The target is a DUF2493 domain-containing protein from Cyanophyceae.

Target sequence: MLSIRTGMKVAIIGSRNYAKLHLVQKMVEVLPPGCILVSGGARGVDTIAEEAARSRGLTVQVFPAEWRKYGRGAGIRRNRDIIAHADVVLAFWNGMSPGTEHSIQLAKSLGKPVQVFQ

Starting minibinder: DKAKEALLKEIEKLGVDKKLADEVLEDFENERYDDALSTLVAQGEVGGNPSAAKLFDAFMKILEAMQ

Modelled complex:
Amino acid sequence: MLSIRTGMKVAIIGSRNYAKLHLVQKMVEVLPPGCILVSGGARGVDTIAEEAARSRGLTVQVFPAEWRKYGRGAGIRRNRDIIAHADVVLAFWNGMSPGTEHSIQLAKSLGKPVQVFQ
Amino acid sequence: DKAKEALLKEIEKLGVDKKLADEVLEDFENERYDDALSTLVAQGEVGGNPSAAKLFDAFMKILEAMQ
């Protein structure tokens, strides 16, 4: 498991159809106090993580996609910004979705610690 | 309202499958526009679904008209 410390910005990313949402909730519930949750605001993984973080009193930073500015590329850009902002990345990946796979590879390329949950 | 009617009309015109249409409509009705647009991009670009790609463009125009 990644070493996550107090005050770290923790990015949550995930497949749109990730099934183990209870695992997402559990991982957020065990985060150190003072962590900042960074997410994209999508339903599923993002929303469960944001709700769990808020229930714990953690700061939540939501990065919405800018559809008017970037059109179809807005989602990819939003994910890139999330990863660049984060200190560590928790990825909830179904093993197949290309979007989550791309974000995992981007995190690795930027030297961001990433833990993948399947 | 007129925005929902326009969306329904585009869905029918483009022949969008029921599963995708239901998901997009539910997101629209609950003002979850980011989720709807993300779904349409994933289906259109990754899934190779031309109806989803065209519905993305229509959805954007409908949102702009709602301003």

All structures and outcomes here are computed predictions, not measurements.

## Mutant 1: position 34

The edit is serine in place of binder Asp34, which hydrogen-bonds to target Trp67. The predicted outcome for target engagement is an improvement, making this mutant the incumbent, the design that further edits build on. Serine keeps the hydrogen bond and also packs against the ring, probably because a small, neutral side chain fits closer.

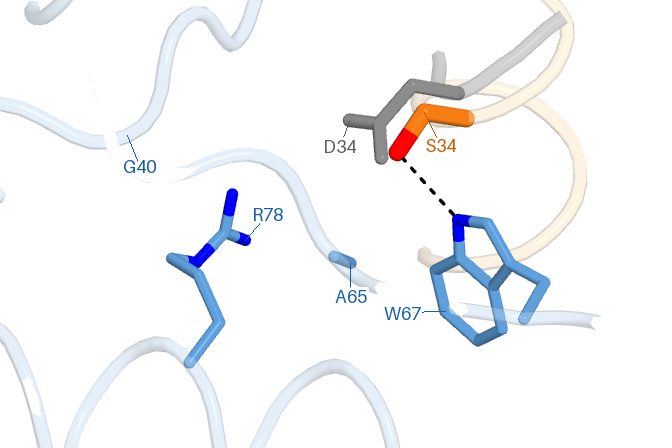
Serine in place of Asp34, with the old side chain gray, the new one orange, and target Gly40, Ala65, Trp67 and Arg78 blue. These views use one predicted model apiece and draw its polar contacts as dashes; the discussion ignores those that don't recur across predictions.

## Mutant 2: position 27

Alanine goes in place of binder Asp27, which forms a salt bridge with target Arg43. Predicted binding worsens sharply against the incumbent. No reliable bound structure emerges, plausibly because a methyl group cannot pair with arginine.

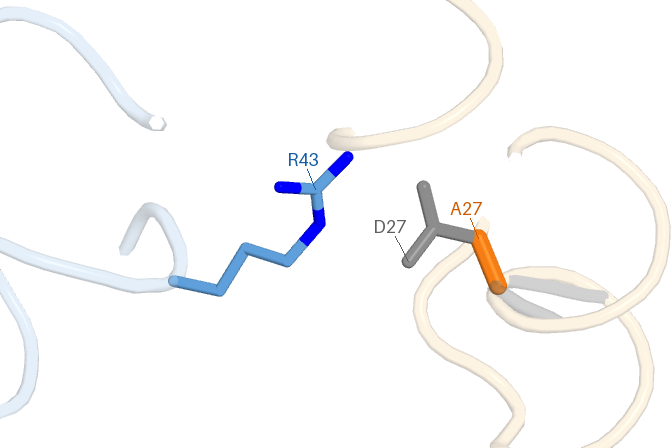
Alanine in place of Asp27, overlaid on the earlier pose beside target Arg43.

## Mutant 3: positions 37 and 53

The binder gets arginine in place of Leu37, which rests on target Trp67, and proline in place of Ala53, whose backbone hydrogen-bonds to target Arg72. The computed verdict: a large regression from the incumbent. Placement on the target becomes uncertain. Arginine adds positive charge near an arginine-rich surface and proline can distort a helix, so either could be responsible.

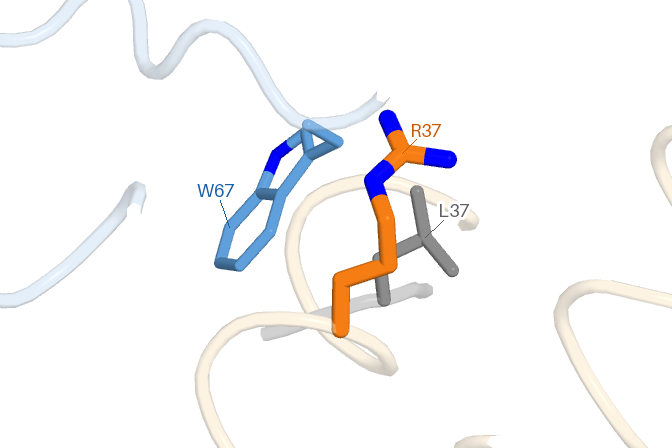
Arginine in place of Leu37, with target Trp67.

## Mutant 4: position 41

Here alanine is in place of binder Val41, which touches target Trp67 and Arg72. The modelled outcome for engagement is a heavy loss. There is no dependable pose to inspect, but removing two methyl groups likely leaves a packing gap.

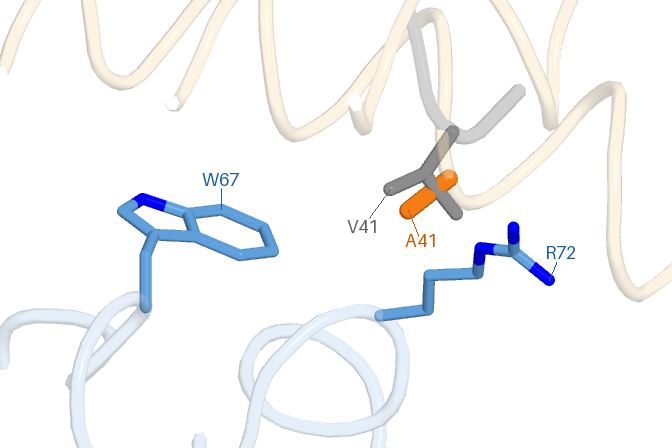
Alanine in place of Val41, with target Trp67 and Arg72.

## Mutant 5: position 34

This mutant has arginine in place of binder Ser34, which packs against and hydrogen-bonds to target Trp67. Binding is expected to worsen greatly. The complex is no longer predicted with confidence, perhaps because a long cation crowds a spot that suits serine.

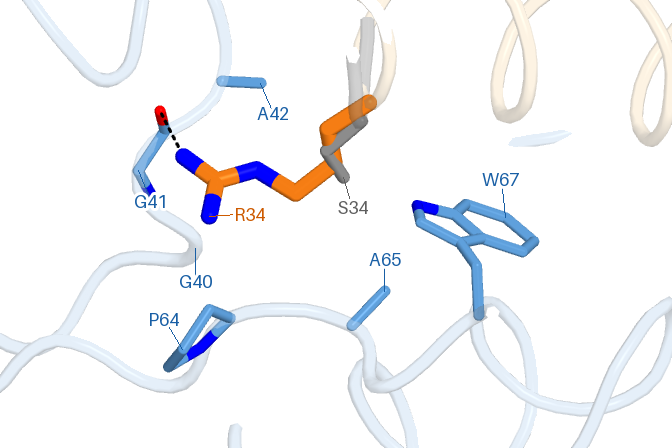
Arginine in place of Ser34, with target residues including Ala42, Pro64, Ala65 and Trp67.

## Mutant 6: position 23

Glutamine goes in place of binder Glu23, a salt-bridge partner of target Arg43. The prediction: a steep regression from the incumbent. No convincing docking remains. Glutamine has nearly the same shape as glutamate, so the missing charge is the likely cause.

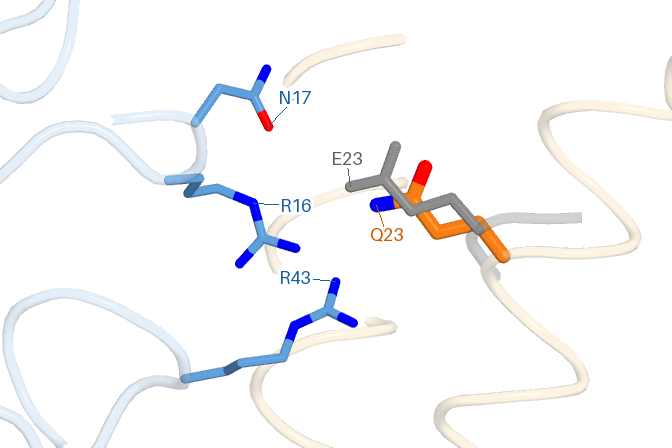
Glutamine in place of Glu23, with target Arg16, Asn17 and Arg43.

## Mutant 7: positions 27 and 37

The binder edits are serine in place of Asp27, which pairs with target Arg43, and isoleucine in place of Leu37, which lies against target Trp67. Their predicted outcome is a major loss of engagement, leaving no trustworthy pose. Given mutant 2, losing the acid may be enough, and isoleucine cannot be judged separately.

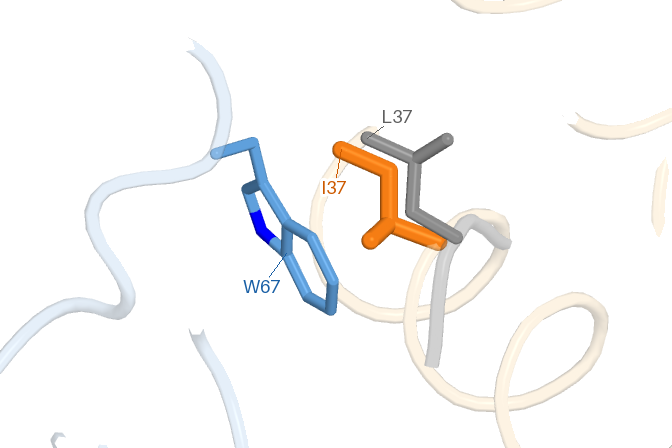
Isoleucine in place of Leu37, overlaid on the earlier pose beside target Trp67.

## Mutant 8: position 27

Asparagine goes in place of binder Asp27, the acid bridging to target Arg43. Computed binding falls far below the incumbent's, and the bound arrangement is unclear. Since even a similarly sized amide cannot stand in, the position appears to need negative charge.

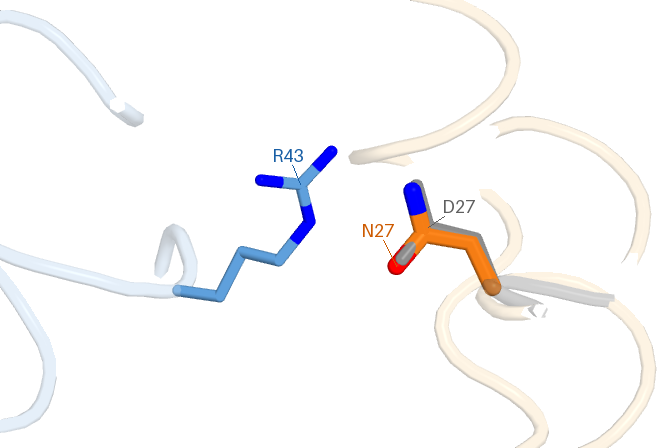
Asparagine in place of Asp27, superposed on the earlier pose with target Arg43.

## Mutant 9: position 38

The edit is valine in place of binder Ser38, which sits against target Trp67. The modelled result: a large step back from the incumbent. The binder finds no well-defined position. Branched, nonpolar valine may fit poorly beside the ring and the nearby target arginines.

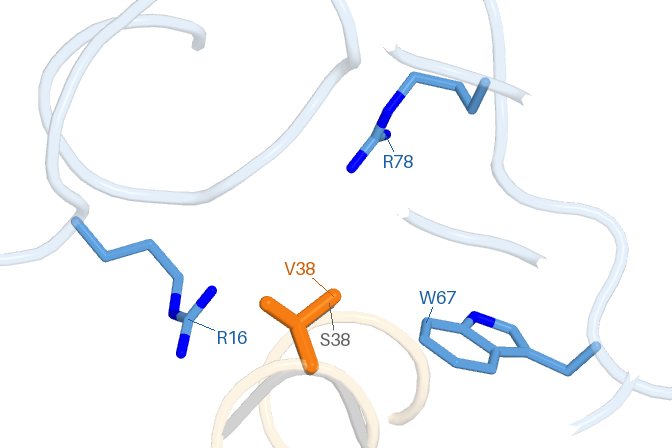
Valine in place of Ser38, overlaid on the earlier pose with target Arg16, Trp67 and Arg78.

## Mutant 10: position 32

Methionine goes in place of binder Arg32, a loop residue touching target Arg43 despite their like charges. The outcome for predicted engagement is a large loss. Methionine still touches Arg43, the repulsion is gone, and binder Glu64 gains a salt bridge to target Arg68, so the contacts do not explain this result.

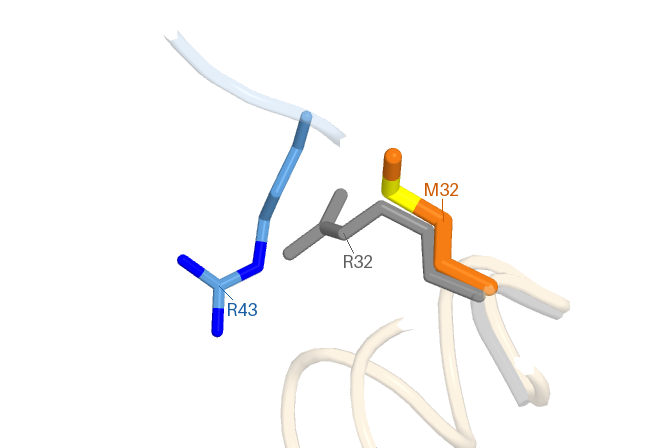
Methionine in place of Arg32, with target Arg43.

## Mutant 11: position 37

This mutant has tyrosine in place of binder Leu37, which contacts target Trp67. Predicted binding worsens severely, with no credible complex. The aromatic ring may be too bulky for the space leucine fills.

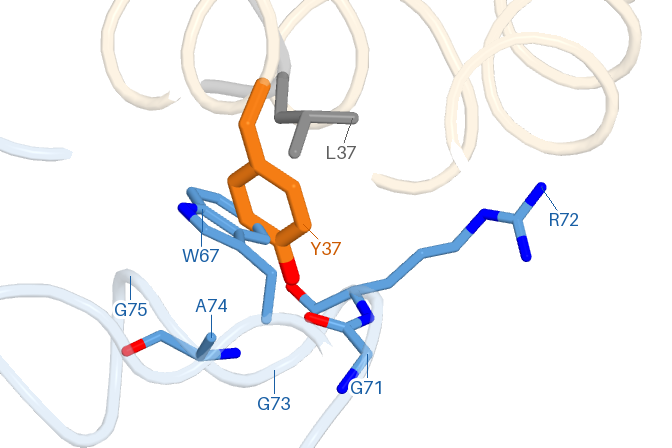
Tyrosine in place of Leu37, superposed on the earlier pose with target Trp67 and Gly71 through Gly75.

## Mutant 12: position 46

Threonine goes in place of binder Val46, which leans on target Pro98. The computed verdict: essentially no change from the incumbent, which keeps its valine. Threonine makes the same contact, suggesting that a similar shape suffices here.

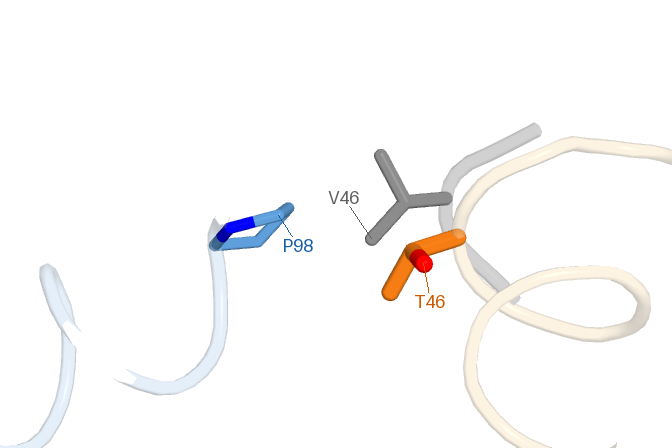
Threonine in place of Val46, with target Pro98.

## Mutant 13: position 42

The edit is glutamate in place of binder Ala42, which has no consistent contact with the target. The predicted outcome for engagement is an improvement, and this mutant becomes the incumbent. Glutamate forms a salt bridge with target Arg16 and packs against target Pro98. Its length and charge probably recruit partners that alanine cannot reach.

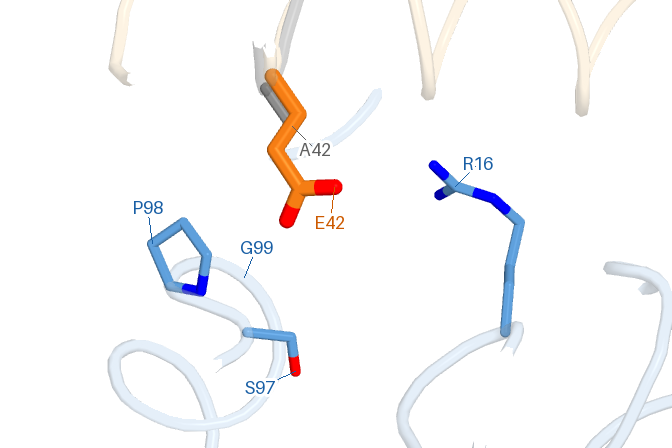
Glutamate in place of binder Ala42, with target Arg16, Ser97, Pro98 and Gly99.

## Mutant 14: position 37

Threonine goes in place of binder Leu37, a packing partner of target Trp67. Modelled binding worsens greatly. Threonine still touches the ring, but binder Ser34 and Phe56 stop packing against it, while binder Leu63 gains a backbone hydrogen bond to target Arg68. The shorter, polar side chain seems to loosen the cluster around the tryptophan.

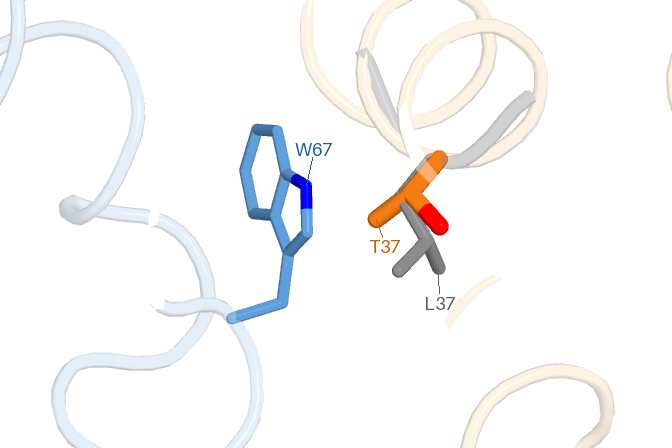
Threonine in place of Leu37, with target Trp67.

## Mutant 15: positions 57 and 60

The binder gets glutamine in place of Asp57, which salt-bridges to target Arg72, and aspartate in place of Met60, which covers target Trp67 and Arg68. The prediction: a major regression from the incumbent, without a reliable binding mode. Losing the ion pair, putting charge into a hydrophobic contact, or both could account for it.

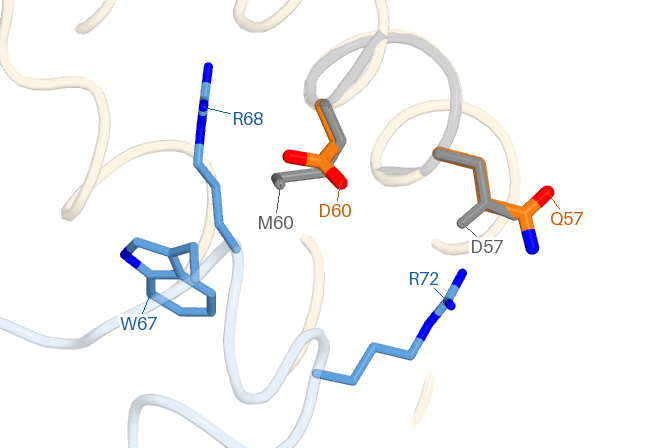
Glutamine in place of Asp57 and aspartate in place of Met60, overlaid on the earlier pose with target Trp67, Arg68 and Arg72.

## Mutant 16: positions 31 and 38

The binder edits are lysine in place of Glu31, a loop residue without lasting target contact, and aspartate in place of Ser38, which touches target Trp67. The computed outcome for engagement is an improvement, and both edits join the incumbent. Lys31 makes no regular contact either, while Asp38 stays against Trp67 and adds a salt bridge to target Arg78. That bridge is a plausible explanation, but neither edit is tested alone.

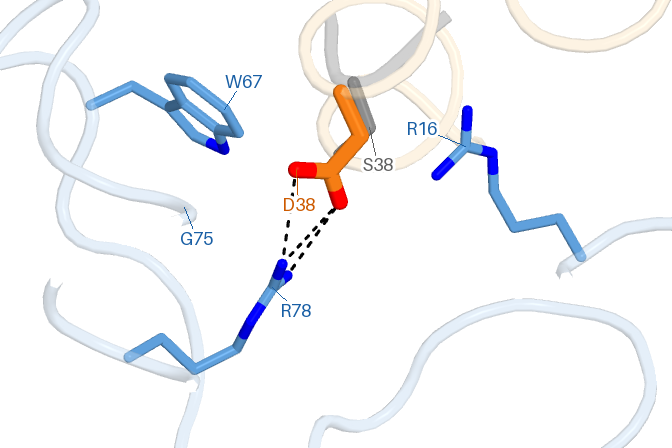
Aspartate in place of Ser38, with target Arg16, Trp67, Gly75 and Arg78.

The best design overall is mutant 16, carrying Lys31, Ser34, Asp38 and Glu42. It has a confidently modelled interface and is predicted to engage the target far better than the starting design.

Final sequence: DKAKEALLKEIEKLGVDKKLADEVLEDFENKRYSDALDTLVEQGEVGGNPSAAKLFDAFMKILEAMQ

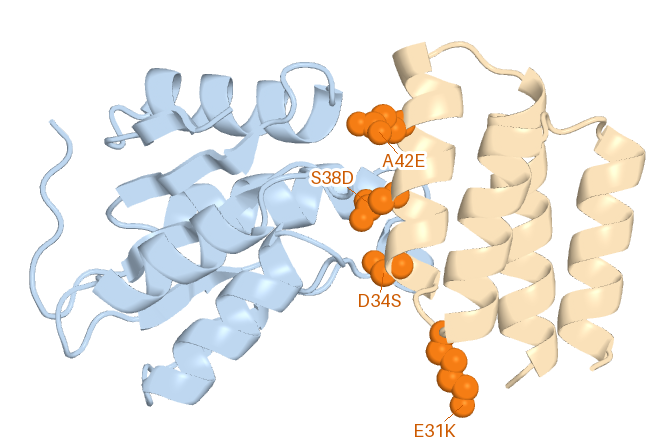
The final complex, with the target pale blue, the binder pale orange, and side chains that differ from the start as orange spheres.

## What this target wants

The predictions favor close packing around target Trp67, supplied by the binder's hydrophobic Leu37, Val41, Phe56 and Met60 and a small serine at position 34. At target Pro98, either valine or threonine serves at binder position 46.

They also favor acids facing the target's arginines. Binder Glu23 and Asp27 pair with Arg43, Glu42 with Arg16, Asp38 with Arg78, and Glu45 and Asp57 with Arg72. Single edits support the acids at 23, 27 and 42 most directly.

On the binder, the predictions argue against neutralizing 23 or 27, shrinking Val41, or using arginine at 34, tyrosine or threonine at 37, or valine at 38. They also prefer Arg32 to methionine, so an apparent charge clash is worth testing before it is designed away.